Mutations in a minibinder designed against a bacterial DUF2058 domain-containing protein

Target sequence: MGNPFQDQLLKAGLVNKKQANKVKREKHLNRKQKKEDSSVQISSRAREEQAAQAERNRELNRKHAAEKLQREQKAQVKQLIEQNKLDRDDSGDPYHFVVQSKIERIFVSEEMTEQLSRGQLAIVKSGDGYEVVPAKVAQQIMSRDKNSVIAFHGSF

Starting sequence of the 66-residue binder: MDEIEKLLERLEREIAERKGKMSRHARHLLIAITEFFKNNGDGMNEETIEEMREKIEELERLLRRA

Structure prediction before any mutation:
Amino acid sequence: MGNPFQDQLLKAGLVNKKQANKVKREKHLNRKQKKEDSSVQISSRAREEQAAQAERNRELNRKHAAEKLQREQKAQVKQLIEQNKLDRDDSGDPYHFVVQSKIERIFVSEEMTEQLSRGQLAIVKSGDGYEVVPAKVAQQIMSRDKNSVIAFHGSF
Amino acid sequence: MDEIEKLLERLEREIAERKGKMSRHARHLLIAITEFFKNNGDGMNEETIEEMREKIEELERLLRRA
């Protein structure tokens, strides 16, 4: 029983061979194109990851710089207080001022009391205690560390 | 708060009886008491009420000496 379909299939064997090679080439091209598309996606993602890491590093650097600046400003405040603090008269009058949940006091002369009341002097925090500095110095301290200025009449 | 209001009313009567005359020390303590009351307002707790009471009583002692 001759197979006219088989003869046609054998004659088409060259066409099938050509078709099979075309399919191989399309598979190869599709793999190459898919690999090339994946390589572009990987390279684009690597660029995005590098950009994200660079932003995180810049953020960390900004944070470290801000912390260093704050430490430097606190050191400058400490120096300003030490260089400009006024002698206080322990036998003087108590001067009362508010600190959060307490009314604190320092002992100052009558002249110093008047100068504090007029805003010519200010009370600043120094370590565990308080010091009195001229208003001009208090402004310098406030520009560096606002929380160190405790009582400054006319400026709050 | 009811206690602080009563103390402040008593203090105000004493000051009015003196026609506002007081030492510099008493005046600065009054200013500090006033500022403390403003800062804490209706949010006073037991600690800040006790501080307020102690300072009002101190001011009253100063007024009686002067």

The site on the target comprises strand residues Asp93 to Val98, Lys102 and Ile103, loop residues Gln100, Ser101 and His153, and helical residues Thr113, Glu114 and Ser117. Every structure and binding outcome here is computed rather than measured. Each round mutates the best design so far, called the template, and is compared with it.

Round 1 introduces Arg24→Leu and Ile31→Arg in helix 2 of the starting binder, which has no reliable pose from which to read contacts. The variant is predicted to engage the target more strongly and becomes the template. Leu24 packs against target Thr113, while Arg31 hydrogen-bonds to target Tyr95 and the His96 backbone. A nonpolar contact and a long hydrogen-bond donor plausibly help position the helix, though their contributions cannot be separated.

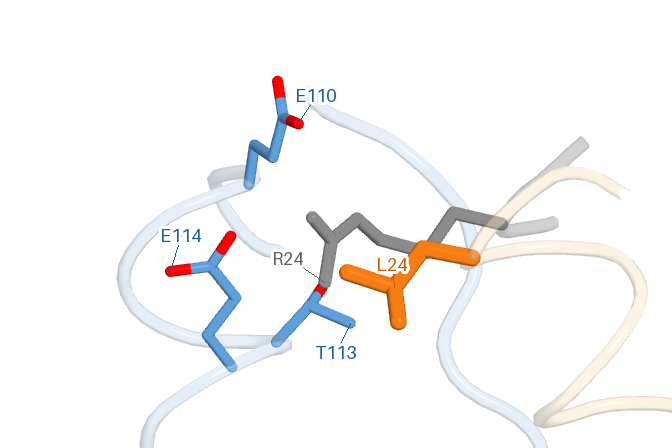
Arg24→Leu near target Glu110, Thr113 and Glu114, with the old side chain gray, the new one orange and target residues blue. Only one of the repeated predictions is pictured each time, with dashes for its possible hydrogen bonds; the text counts only contacts that most of the models share.

Round 2 makes His25→Pro in helix 2, where the histidine rests against target Pro94. The predicted binding verdict is an improvement, and the mutation is kept. Pro25 contacts both Asp93 and Pro94. Binder Glu58 gains a hydrogen bond to target His96, while binder His28 and Thr48 lose their packing on target Thr113 and Ser101, respectively. Proline is well tolerated near the start of a helix, and its compact, rigid ring may seat this end better.

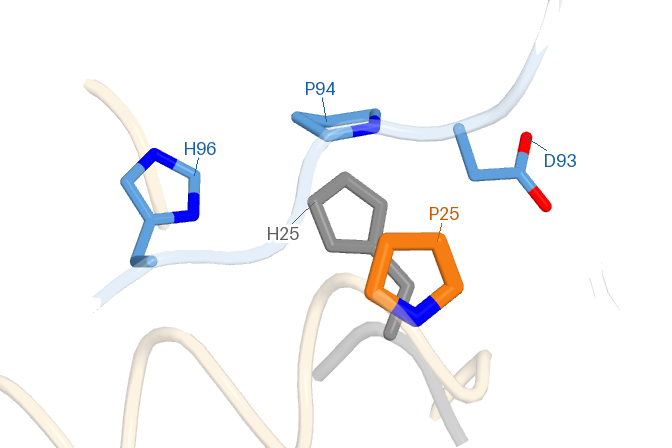
His25→Pro with target Asp93, Pro94 and His96.

Round 3 combines His28→Phe, Leu29→Asn and Glu35→Phe in helix 2. His28 packs on target Tyr95 and hydrogen-bonds to Ser117, Leu29 lies against target His96, and Glu35 against Val98. With these mutations, the binder is expected to grip far worse, and the template stands. No dependable pose emerges. Losing a hydrogen-bonding group at 28, losing nonpolar surface at 29 or adding a ring at 35 could each be responsible.

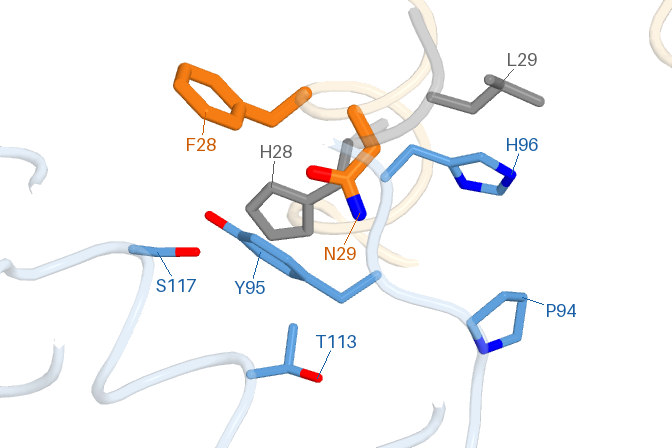
His28→Phe and Leu29→Asn overlaid on the template's pose, with target Pro94, Tyr95, His96, Thr113 and Ser117.

Round 4 pairs Leu24→Ile with Glu51→Asp. Leu24 touches target Thr113, while Glu51, in helix 3, packs against target Lys102, forms a salt bridge with it and hydrogen-bonds to the Ile103 backbone. The variant is predicted to engage the target much less strongly and is dropped. Its position on the target is uncertain. Both mutations preserve chemical character, which points to geometry: isoleucine branches nearer the backbone, and aspartate has a shorter reach.

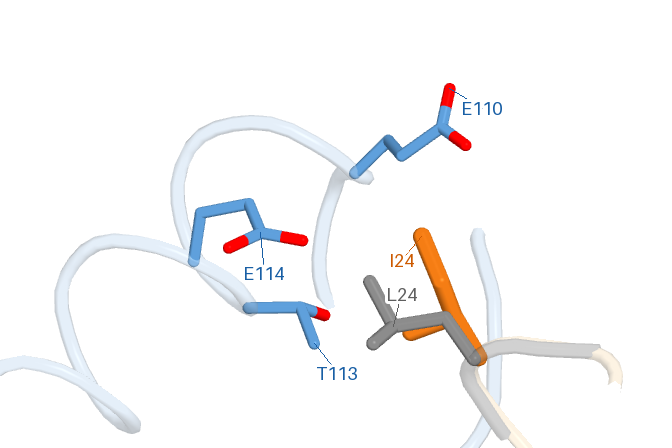
Leu24→Ile with target Glu110, Thr113 and Glu114.

Round 5 tests Pro25→Asn and Lys55→Phe. Pro25 sits against target Asp93 and Pro94, and Lys55, in helix 3, against Ile103. The computed verdict is a large decline, so neither is retained. The binder no longer docks convincingly. Asparagine gives up proline's rigidity, and phenylalanine may fit poorly where a flexible chain lay, but either mutation could dominate.

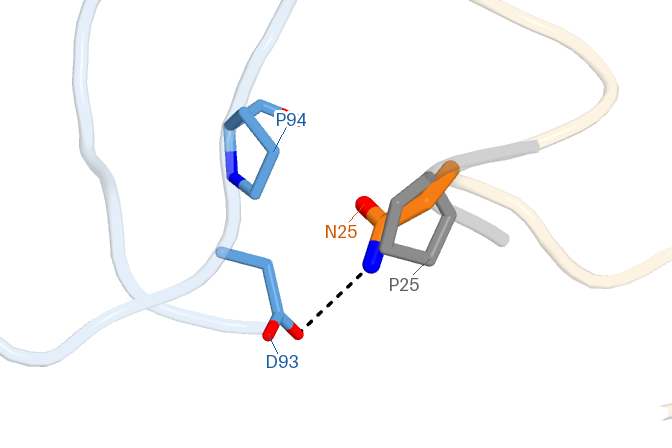
Pro25→Asn with target Asp93 and Pro94.

Round 6 brings together Ala32→Thr, Ile33→Met and Glu51→Val. In helix 2, Ala32 packs on target His96 and Ile33 grazes Ile103, while Glu51 holds Lys102 and the Ile103 backbone. This binder is modelled to grip far worse and is set aside. It has no clear pose. Valine cannot make the glutamate's polar bonds, and threonine may crowd a space suited to alanine, though neither effect is isolated.

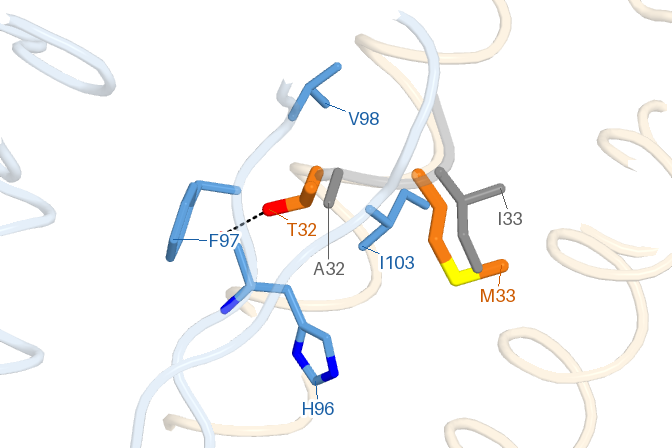
Ala32→Thr and Ile33→Met with target His96, Phe97, Val98 and Ile103.

Round 7 makes Leu24→Gln and Ile31's earlier replacement, arginine, becomes glutamate (Arg31→Glu). Leu24 packs on target Thr113, and Arg31 in this template only brushes target His153. Predicted engagement is much weaker, and the template is unchanged. No binding arrangement is established. Glutamine puts a polar amide at a packing position, while glutamate reverses the charge at 31 and may be repelled by acidic target residues.

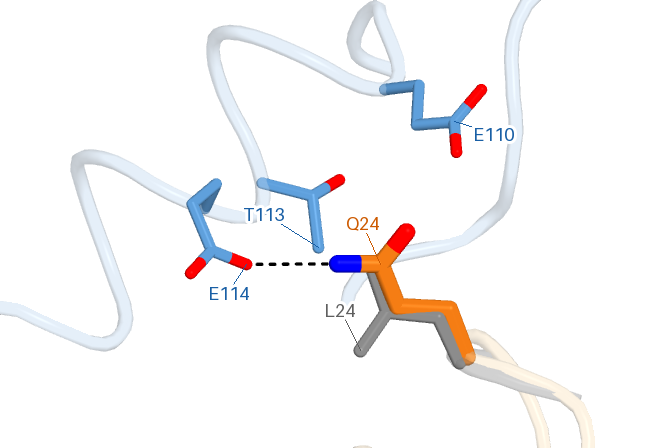
Leu24→Gln with target Glu110, Thr113 and Glu114.

Round 8 combines Leu24→His with Phe36→Gln. Leu24 meets target Thr113, and Phe36, in helix 2, covers target Val98, Ser101, Lys102 and Ile103. The modelled verdict is far worse, and the pair is discarded. The variant cannot be placed with confidence. Both mutations make nonpolar contacts polar, and glutamine seems a poor cover for the target's valine and isoleucine.

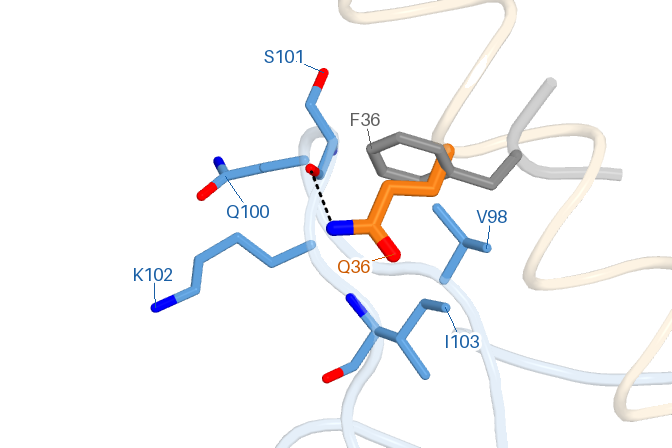
Phe36→Gln with target Val98, Gln100, Ser101, Lys102 and Ile103.

Round 9 tests Glu51→Tyr alone, replacing the partner of target Lys102 and the Ile103 backbone. The binder is predicted to grip far worse, so Glu51 stays. The pose again becomes unreliable, this time through a single mutation. Tyrosine is uncharged and bulkier. Together with the aspartate and valine variants, this suggests that the position favors both the charge and the reach of glutamate.

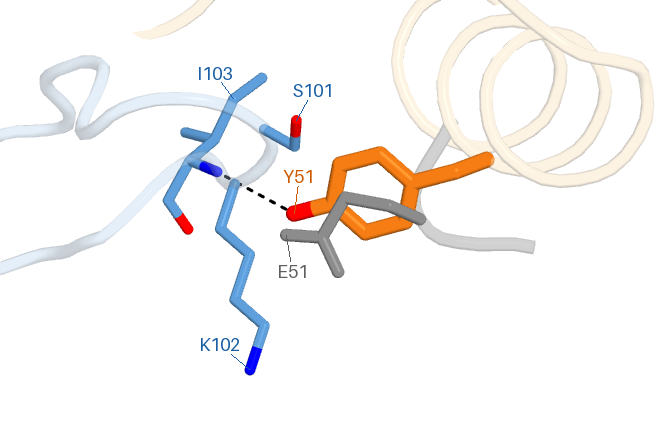
Glu51→Tyr with target Ser101, Lys102 and Ile103.

Round 10 introduces Glu14→Met, His28→Asn and Phe36→Leu. Glu14, in helix 1, makes no lasting target contact, His28 meets target Tyr95 and Ser117, and Phe36 spans Val98 and Ser101 to Ile103. The variant is predicted to engage more strongly and becomes the template. Met14 remains outside the interface. Asn28 packs on Tyr95 and His96 and hydrogen-bonds to the His96 backbone, while Leu36 keeps Val98, Ser101 and Ile103.

Elsewhere, binder Arg31 settles against target His153, Ala32 reaches Ile103, and Asn40 hydrogen-bonds to Ser101. Binder Pro25 leaves Pro94, and Glu58 loses its bonds to target His96 and Arg105. Smaller side chains at 28 and 36 may let helix 2 sit closer to the strands, though no single mutation can be credited.

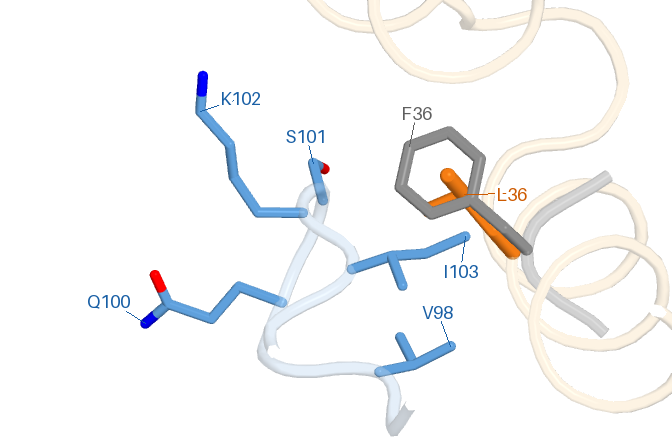
Phe36→Leu with target Val98, Gln100, Ser101, Lys102 and Ile103.

Round 11 pairs Asn40→Gln with Glu50→Arg. Asn40, in helix 2, hydrogen-bonds to target Ser101, whereas Glu50, in helix 3, has no persistent partner on the target. The computed binding verdict is steady, and the template is retained. Gln40 only skims Ser101, and Arg50 makes no stable contact. The Ser101 bond therefore seems to contribute little.

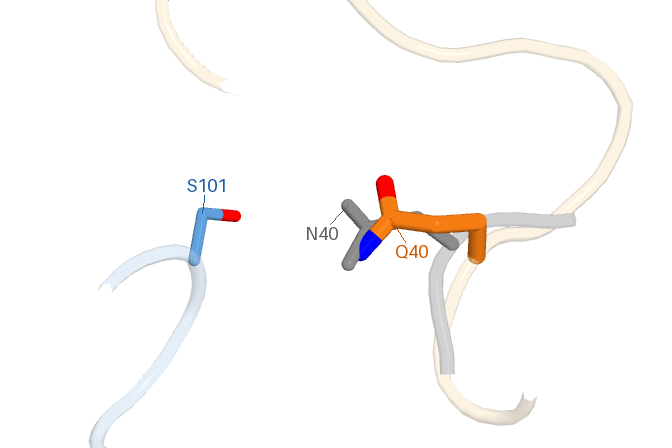
Asn40→Gln with target Ser101.

Round 12 makes Asn28→Gln, at the residue that packs on target Tyr95 and His96 and bonds to the His96 backbone. With this mutation, the binder is expected to grip worse, and Asn28 remains. Gln28 keeps the same contacts, and binder Glu58 even regains its hydrogen bond to His96, so the contacts do not explain the decline. The longer side chain may make the backbone bond at a greater cost in strain or flexibility.

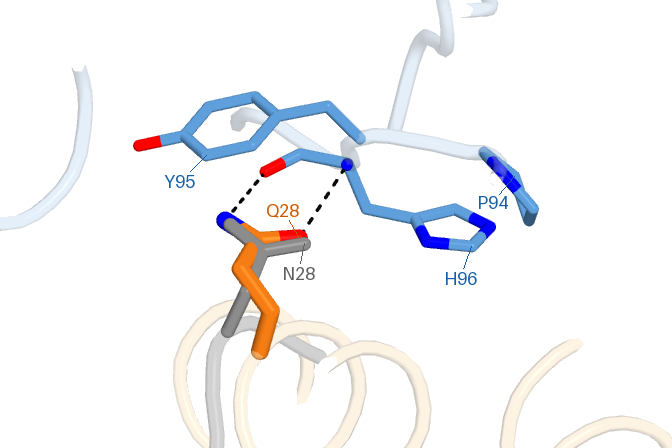
Asn28→Gln with target Pro94, Tyr95 and His96.

Round 13 tests Glu47→Gln and Glu58→Asp in helix 3. Glu47 has no regular target contact, and Glu58 lightly touches target His96 and Arg105. The variant is predicted to engage about as strongly as the template and is not adopted. Neither new residue holds a contact, suggesting that both positions are peripheral in this pose.

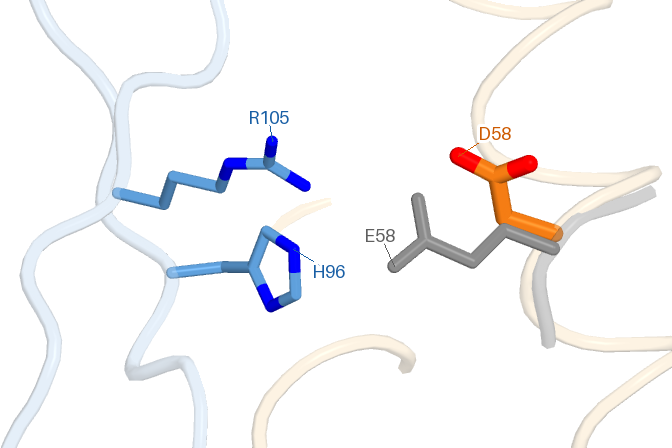
Glu58→Asp with target His96 and Arg105.

Round 14 combines Glu35→Gln, Asn39→Gln and Asn40→Gln in helix 2. Glu35 packs on target Val98, Asn39 grazes it, and Asn40 bonds to Ser101. The predicted verdict is worse, and the template stands. The glutamines preserve these contacts, and binder Glu58 gains bonds to target His96 and Arg105, leaving the decline unexplained by contacts. Since Gln40 was tolerated in round 11, the lost charge at 35 or added length at 39 is the likelier cause.

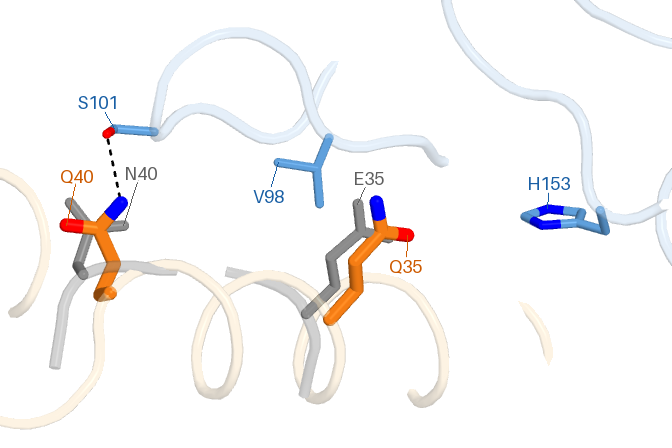
Asn40→Gln and Glu35→Gln with target Val98, Ser101 and His153.

Round 15 introduces Leu29→Lys, Ile33→Leu and Glu58→Trp. Leu29 rests on target His96, Ile33 just reaches Ile103, and Glu58 lies at the fringe of His96 and Arg105. This binder is modelled to grip far worse and is not carried forward. No trustworthy pose remains. A charge at a packing position or a bulky indole nearby could disrupt the fit around His96, and a role for Leu33 cannot be excluded.

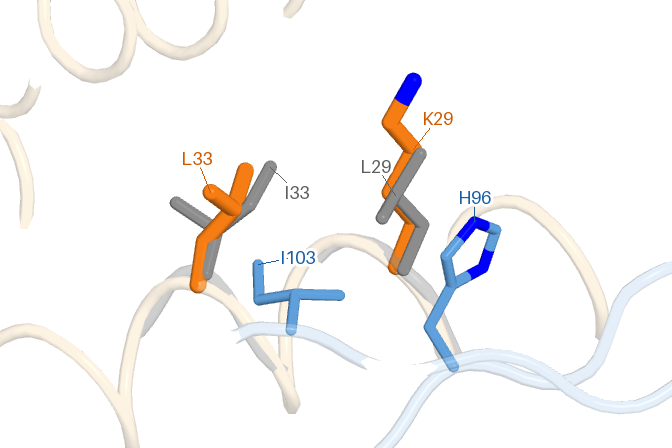
Leu29→Lys and Ile33→Leu with target His96 and Ile103.

Round 16 pairs Leu24→Ile with Leu29→Thr. Leu24 now contacts target Thr113 and Glu114, and Leu29 contacts His96. The variant is predicted to engage much less strongly and is dropped. Its docking is unresolved. Both replacements branch at the β-carbon, which may hinder packing from a helix, and threonine also offers His96 less surface.

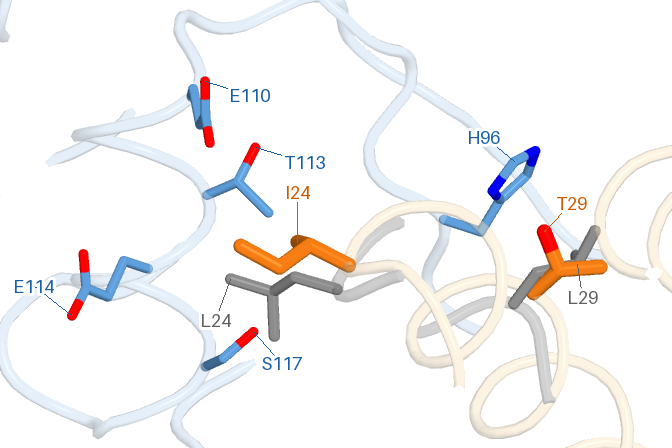
Leu24→Ile and Leu29→Thr overlaid on the template's pose, with target His96, Glu110, Thr113, Glu114 and Ser117.

Round 17 makes Leu29→Tyr and Lys55→His, at residues that pack on target His96 and Ile103, respectively. The computed verdict is improved, and both are kept. Tyr29 contacts His96 and also Ile103, while His55 stays on Ile103. Binder Asn28 gains a hydrogen bond to target Tyr95 but stops packing on His96, and Glu51 loses its bond to the Ile103 backbone. The broad tyrosine ring plausibly covers the strands better, although His55 may share the credit.

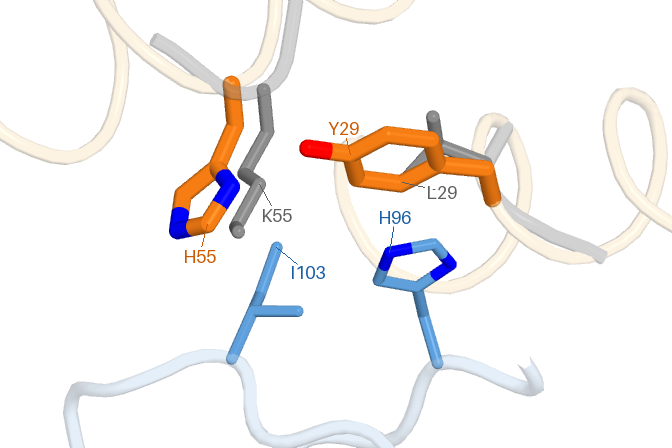
Leu29→Tyr and Lys55→His with target His96 and Ile103.

The round 17 variant is the best design overall, carrying the mutations of rounds 1, 2, 10 and 17. It has a confidently modelled interface and is predicted to bind far better than the starting design.

Final binder sequence: MDEIEKLLERLERMIAERKGKMSLPARNYLRAITELFKNNGDGMNEETIEEMREHIEELERLLRRA

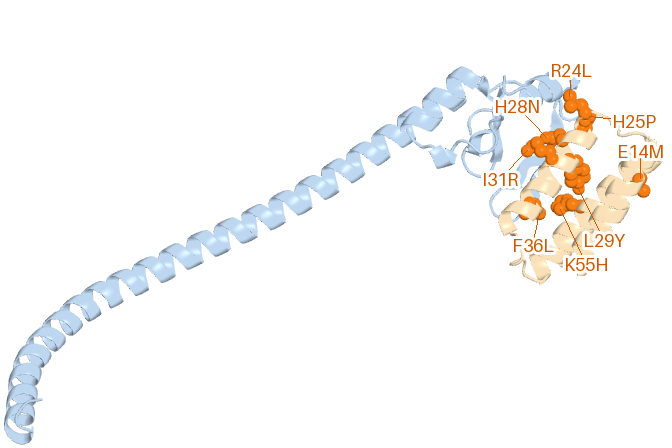
The final complex, with the target pale blue, the binder pale orange and side chains that differ from the start as orange spheres.

The predictions favor a binder that lays helix 2 across the target's strands, with support from helix 3. Target His96, Val98 and Ile103 form the central packing surface, covered by binder Tyr29, the small Ala32 and the nonpolar Leu36, with Glu35 against Val98 and His55 against Ile103. At one end, leucine at binder position 24 suits target Thr113, Glu114 and Ser117, and proline at 25 suits Asp93. The favored polar residues are a short amide at 28, bonding to target Tyr95 and the His96 backbone, arginine at 31 for His153, and glutamate at 51 beside Lys102, although only its packing persists in the final model.

The clearest substitutions to avoid, each tested alone, are tyrosine at 51 and glutamine at 28. With less certainty, because they came in combinations, the predictions disfavor isoleucine or polar residues at 24, short polar or charged residues at 29, threonine at 32, glutamine at 36, and aspartate or valine at 51. Binder positions 47 and 50 appear tolerant, and extra polar bonds from Glu58 do not by themselves signal stronger predicted binding.